User: The target is an actinomycete protein containing a ketopantoate reductase C-terminal domain. Where does this nanobody sit on it?

Target: MTVTEPDDIWATLWAKFLMVVPVGSLGAATGGATIGELRSRSGTRQLLIAGMREIYEAGLGLGIFLPDDAVDTAMGLVDRQSAGVTTSLQRDILTGRRSELDAWTGAAVRLAHDAGLSAPVHELLYELLAIRESRAAEAA

Starting nanobody: QVQLVESGGGLVQPGRSLRLSCAASGYDVSKDRSAWYRQAPGKQRELVASIFNDGYTLYADSVKGRFTISRDNGKNTVYLQMNSLKPEDTAVYYCNVGGGRYWGQGTQVTVSS

Structure prediction before any mutation:
Amino acid sequence: MTVTEPDDIWATLWAKFLMVVPVGSLGAATGGATIGELRSRSGTRQLLIAGMREIYEAGLGLGIFLPDDAVDTAMGLVDRQSAGVTTSLQRDILTGRRSELDAWTGAAVRLAHDAGLSAPVHELLYELLAIRESRAAEAA
Amino acid sequence: QVQLVESGGGLVQPGRSLRLSCAASGYDVSKDRSAWYRQAPGKQRELVASIFNDGYTLYADSVKGRFTISRDNGKNTVYLQMNSLKPEDTAVYYCNVGGGRYWGQGTQVTVSS
């Protein structure tokens, strides 16, 4: 029986980060797409996977242990959600009341850069979301 | 027993090319991610490139456009084509598979006038 090491707290946090940020960012960038919409269309499914890989490589590059199958595990969780689910992250970004954009999508970009990598999926999503958030703030 | 054997390193002049190979035994490189890392003296080891089981690739910013990772599943081998080499590419290059578990012994690449 395998026991989780105490210093795996970073791995646990990164596993959550790896799933939530690409799903929430893409959900916001698409104007509120549900998890069912994102996972079932091949193009957006591949963007989810690519975004998760950016965070995975950033984690490994920063010395965080992540299992070989961390991206597969995250997509498995995505596949098991009810199709109508949206994340709190995407809803927060879309309402403009309090931007989580810098704290989450921006963090994925910064952590990749700290690891010497680019994060083109999250960089693109960040730029698109910055415009959407500005528009939402104006409309309020 | 998993063994990874890197080859193809050497001393080259700036602007030249090298192709690194990583022949794997005891591990199927088609199963998941394969990667090349490098470590220069006094620096931390850094990702150079990775390739996932579906062919998707990621590159460090410093090598994007110059280096290409590829894989031949039939030969159980991972490659790194390094074009337009610069002195800052000087490092020991390591092959990595198994999500960080298995490492080769490294091959030296030196780029110097």

Expert: The site spans a helical face carrying target Ala50, Arg53, Glu54, Tyr56, Glu57 and Leu60, and loops around target Phe65, Asp68 and Gly116 to Ser118. Numbering is sequential along each chain, and both chains have a Tyr56. All structures and outcomes here are computed predictions, with no binding measurements behind them.

User: Binder Ser50 hydrogen-bonds to target Glu57, Leu58 rests against target Arg53 and Glu57, and Gly99's backbone bonds to target Asp68. How would Ser50Tyr + Leu58Arg + Gly99Asn fare against the starting template?

Expert: Likely far worse, so the template stays. No reliable binding arrangement emerges. Tyrosine may be too large for the serine's space, and arginine may repel target Arg53.

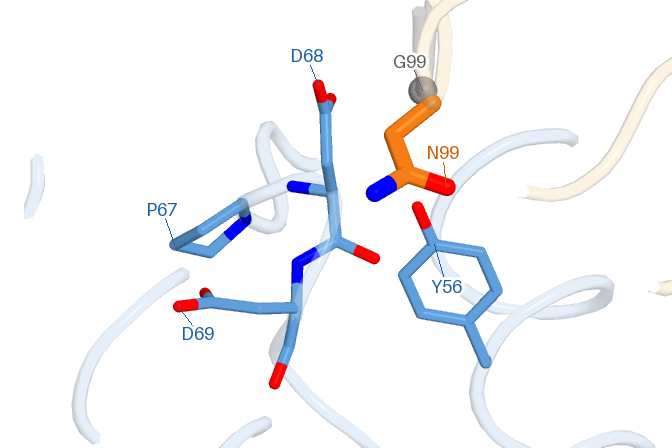
Gly99Asn is overlaid on the template's pose near target Tyr56, Pro67, Asp68 and Asp69, with the old residue gray, the new one orange and the target's residues blue. Throughout, dashed lines are the polar contacts of just the one model drawn; the text counts only contacts that most of the models share.

User: Binder Arg33 lies against target Tyr56 and forms a salt bridge with Glu57, the partner of binder Ser50. Is Arg33Ile + Ser50Gly likely to strengthen binding?

Expert: No, it is predicted to weaken it greatly. The nanobody cannot be placed with confidence. Neither replacement offers a polar side chain, which plausibly leaves the carboxylate of target Glu57 unsatisfied.

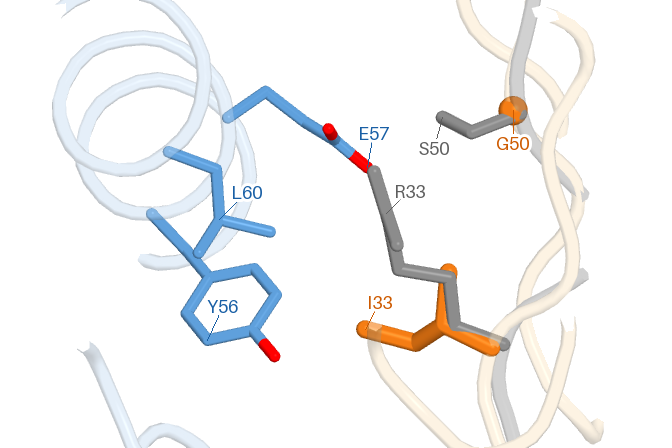
Arg33Ile + Ser50Gly is overlaid on the template's pose beside target Tyr56, Glu57 and Leu60.

User: Could Ser50Leu + Leu58Met, at the binder positions facing target Glu57 and Arg53, give a tighter hold?

Expert: No, a much looser hold is expected, with no dependable contacts to inspect. Leucine, like tyrosine and glycine, may be unable to replace serine's small, well-placed hydroxyl, though the methionine could also contribute.

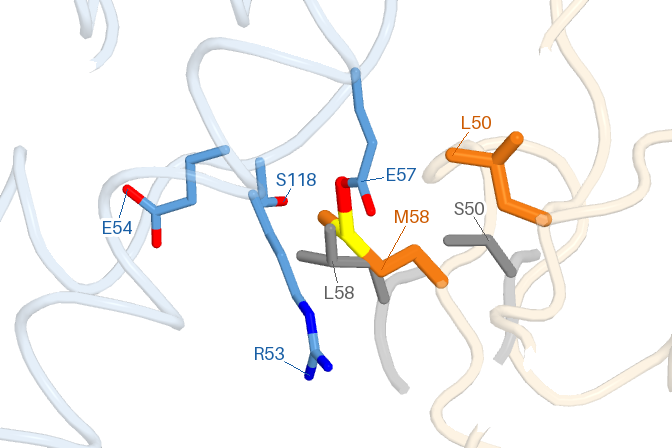
Ser50Leu + Leu58Met appears with target Arg53, Glu54, Glu57 and Ser118.

User: Binder Asp54 makes a salt bridge with target Arg53, while binder Gly99 bonds to target Asp68. What is the net effect of Asp54Ser + Gly99Val?

Expert: A large predicted loss in binding. The complex becomes uncertain. Serine gives up the charge pairing, and branched valine may restrict a backbone that glycine leaves flexible.

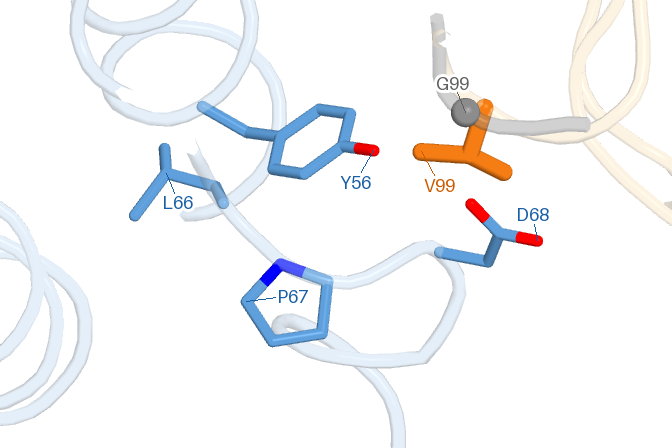
Gly99Val is overlaid on the template's pose near target Tyr56, Leu66, Pro67 and Asp68.

User: Binder Gly98 only grazes target Asp68. Is Asp54His + Gly98Arg, which also replaces the partner of target Arg53, favourable or unfavourable?

Expert: Strongly unfavourable in the prediction, which settles on no clear placement. Histidine, like serine, lacks the negative charge that suits target Arg53, but the bulky new arginine could be responsible too.

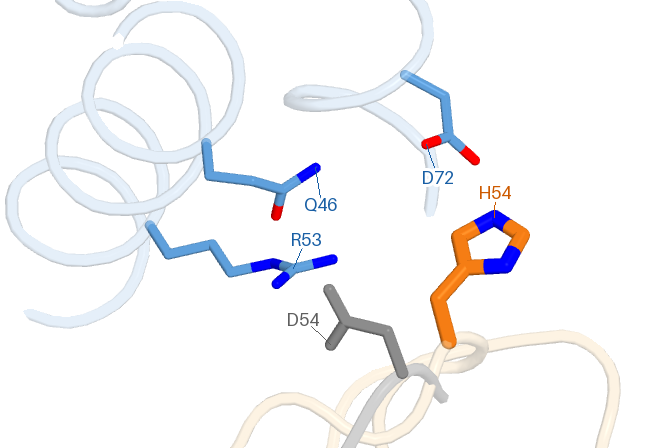
Asp54His is shown with target Gln46, Arg53 and Asp72.

User: Binder Asp32 sits near the similarly charged target Asp68, and binder Tyr56 covers target Ala50 and Arg53. Which way does binding move with Asp32Glu + Tyr56Gly?

Expert: Predicted binding stays about level, and the template is kept. Binder Glu32 touches target Asp68 but remains a like charge, Gly56 hardly reaches target Arg53, and binder Asp61 loses contact with target Gly116 and Leu117. The binder's ring at 56 seems dispensable, unless the glutamate's packing compensates.

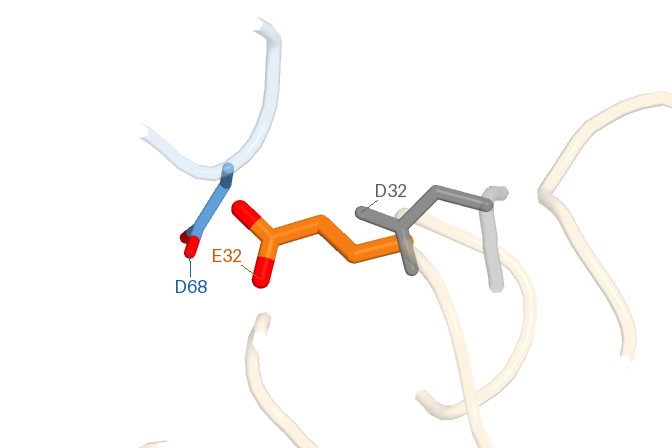
Asp32Glu is shown beside target Asp68.

User: How would Asp54Asn + Tyr56Ile compare with the template, given that the old residues pair with target Arg53 and cover Ala50?

Expert: Likely far worse, with no trustworthy arrangement. Asparagine keeps aspartate's shape without its charge. Since the previous round tolerates losing the tyrosine, the missing salt bridge is the likelier cause, although isoleucine may carry its own cost.

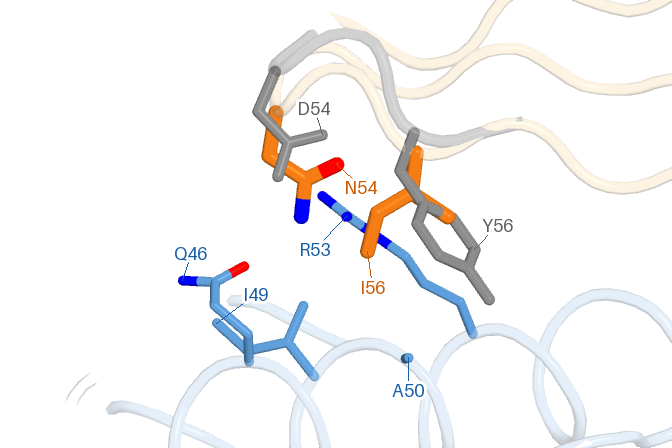
Asp54Asn + Tyr56Ile is overlaid on the template's pose by target Gln46, Ile49, Ala50 and Arg53.

User: Binder Phe52 presses against target Arg53, Tyr56 and Glu57. Binder Tyr56 meets target Ala50 and Arg53, and binder Tyr59 skims target Leu117 and Ser118. Is Phe52Val + Tyr56Asp + Tyr59Glu likely to strengthen binding?

Expert: No, it is expected to weaken it sharply. The placement is too doubtful to read. Valine probably cannot cover the helix as the ring does, and the added acids may be costly near an already acidic site.

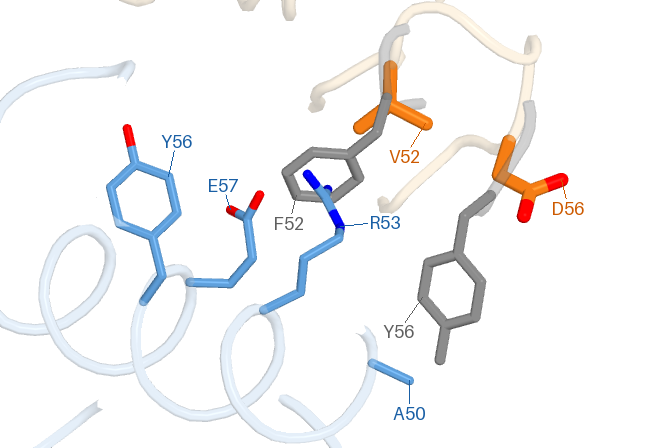
Phe52Val + Tyr56Asp appears with target Ala50, Arg53, Tyr56 and Glu57.

User: Binder Asp32 still faces target Asp68, and binder Gly100 has no lasting contact. Could Asp32Gly + Gly100Pro tighten the hold?

Expert: Yes, a much tighter hold is predicted, and this becomes the template. Binder Pro100 settles against target Phe65, Gly32 only brushes target Asp68, and binder Tyr27 gains a hydrogen bond to that aspartate. Relief of charge repulsion and a stiffer loop with nonpolar packing may both help, but their shares cannot be separated.

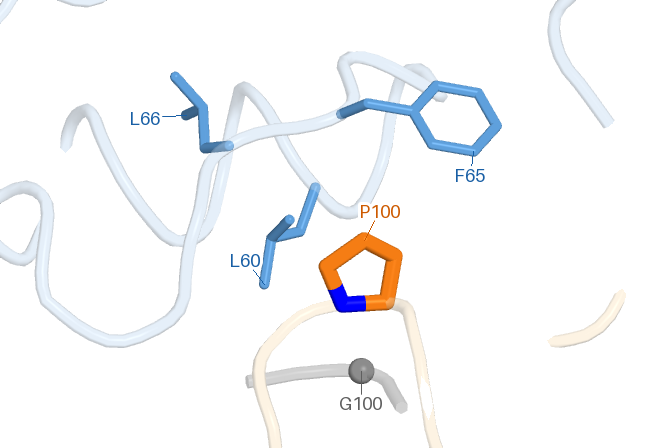
Gly100Pro is shown with target Leu60, Phe65 and Leu66.

User: Binder Phe52 now contacts target Arg53 and Glu57, Tyr56 covers target Ala50 and Arg53, and Pro100 meets target Phe65. What is the net effect of Phe52Gly + Tyr56Ile + Pro100Tyr?

Expert: A large loss in computed binding. Binder Gly52 scarcely reaches target Arg53, Ile56 lies against target Ile49 and Ala50, and Tyr100 meets target Leu60. Binder Arg33 also gains target Leu60, and binder Asn53 bonds to target Asp72. These additions apparently cannot make up for the lost aromatic and proline packing.

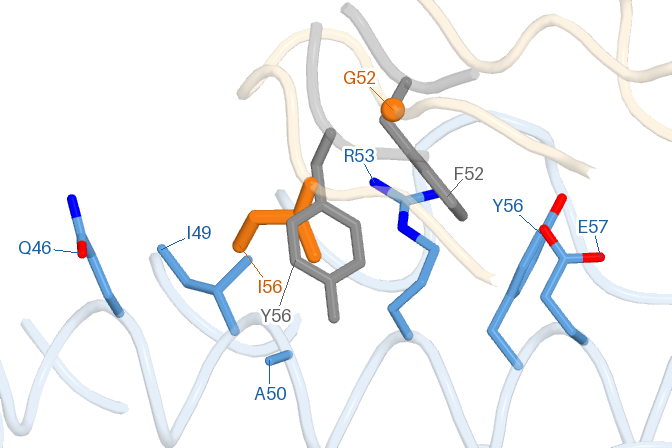
Phe52Gly + Tyr56Ile appears with target Ile49, Ala50, Arg53 and Glu57.

User: Binder Gly32 brushes target Asp68, Gly99 bonds to it, and Pro100 rests on target Phe65. Is Gly32Lys + Gly99Arg + Pro100Val favourable or unfavourable?

Expert: Very unfavourable, as modelled. Binder Arg99 keeps the backbone bond and spreads along target Phe65 to Asp68, but Lys32 hardly engages and Val100 finds no stable partner. Binder Tyr27 loses its bond to target Asp68, Arg33 leaves target Tyr56, and Asp61 loses a bond to target Ser118. A rearranged loop may be disturbing the wider interface.

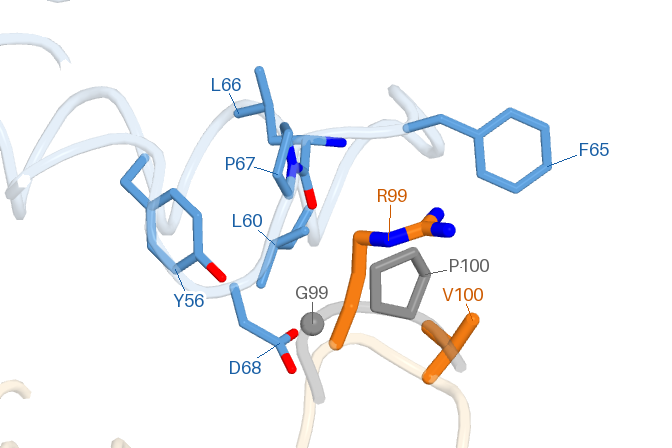
Gly99Arg + Pro100Val is shown with target Leu60, Phe65, Leu66, Pro67 and Asp68.

User: Binder Tyr27 bonds to target Asp68, and binder Tyr56 lies over target Ala50 and Arg53. Which way does binding move with Tyr27Asn + Tyr56Phe?

Expert: Steeply downward in the prediction. Binder Phe56 keeps the same partners, whereas Asn27 has no steady contact and Arg33 loses packing against target Glu57. Asparagine is probably too short to reach target Asp68, making it the stronger suspect.

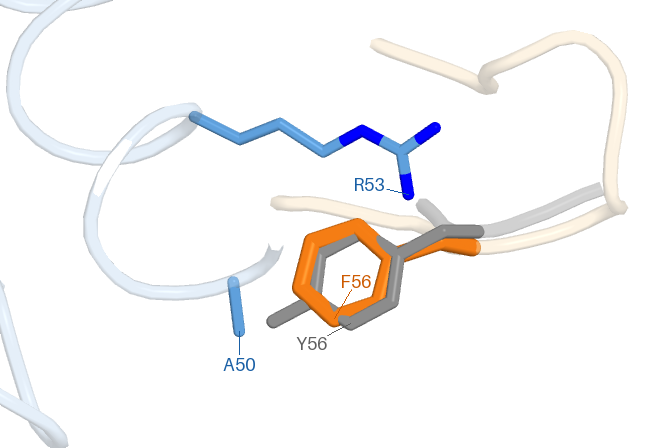
Tyr56Phe is shown against target Ala50 and Arg53.

User: How would Ser50Tyr + Tyr56Gln + Pro100Leu fare, replacing residues that respectively meet target Glu57, Ala50 with Arg53, and Phe65?

Expert: Likely far worse than the template. No convincing complex forms. Crowding at binder position 50 could again be involved, as could losing the proline's rigidity.

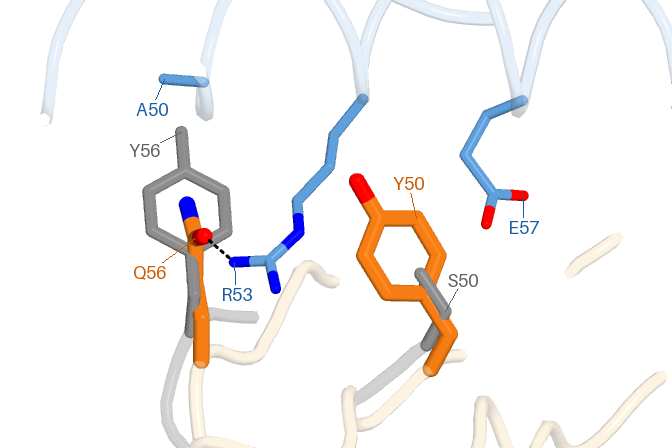
Ser50Tyr + Tyr56Gln appears beside target Ala50, Arg53 and Glu57.

User: Binder Phe52 and Leu58 both touch target Arg53 and Glu57, and binder Tyr56 touches target Ala50 and Arg53. Is Phe52Tyr + Tyr56Met + Leu58Phe likely to strengthen binding?

Expert: Yes, stronger binding is predicted, and this becomes the template. Binder Tyr52 keeps its packing and adds a hydrogen bond to target Glu57, Met56 retains its neighbours, and Phe58 extends to target Glu54. Binder Arg33 and Leu47 lose packing against target Glu57, and Lys64 loses its bond to target Ser118. The added hydroxyl and broader helix coverage plausibly outweigh these losses, though no change is isolated.

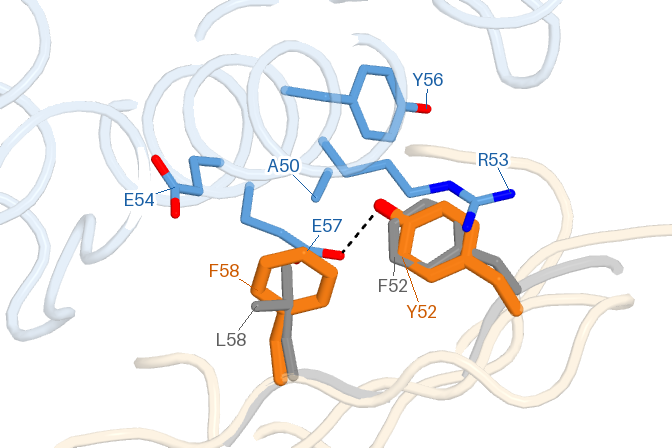
Phe52Tyr + Leu58Phe is shown with target Ala50, Arg53, Glu54, Tyr56 and Glu57.

User: Binder Tyr52 bonds to target Glu57, Met56 covers target Ala50 and Arg53, and Arg101 lightly touches target Phe65. Could Tyr52Gln + Met56Ile + Arg101His tighten the hold?

Expert: No, a far looser hold is expected, and the placement is unresolved. This fits a need for a ring at binder position 52, although isoleucine at 56 also appears only in poorly faring variants.

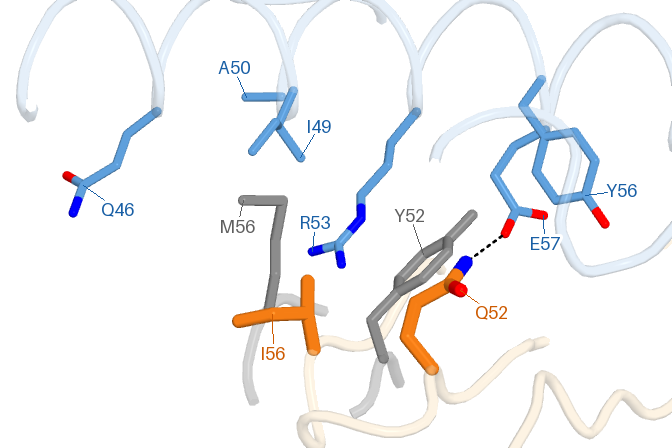
Tyr52Gln + Met56Ile appears with target Ile49, Ala50, Arg53 and Glu57.

User: Which design is best overall?

Expert: The one carrying Asp32Gly + Phe52Tyr + Tyr56Met + Leu58Phe + Gly100Pro. It has a confidently modelled interface and is predicted to bind far better than the start.

Its sequence: QVQLVESGGGLVQPGRSLRLSCAASGYDVSKGRSAWYRQAPGKQRELVASIYNDGMTFYADSVKGRFTISRDNGKNTVYLQMNSLKPEDTAVYYCNVGGPRYWGQGTQVTVSS

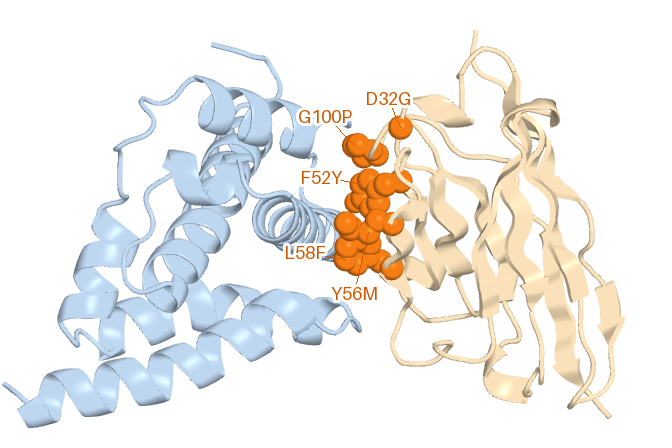
The whole complex shows the target in pale blue and the binder in pale orange, with side chains that differ from the start as orange spheres.

User: What does this target want from a binder?

Expert: The predictions favour polar partners for the helix's charges: binder Arg33, a small Ser50 and the Tyr52 hydroxyl around target Glu57, and an acidic Asp54 opposite target Arg53. Aromatic rings at binder 52 and 58 cover the helix, while 56 allows more variety, including methionine. At the edges, they favour binder Pro100 against target Leu60 and Phe65, a small uncharged residue at binder 32, and framework Leu47 and Asp61 along the target's Gly116 to Ser118 loop.

Because the changes come in groups, each preference is an inference. The predictions argue against enlarging binder Ser50, neutralising Arg33 or Asp54, removing the ring at 52, or replacing Pro100 or Tyr27. New contacts tend to help when these core interactions survive.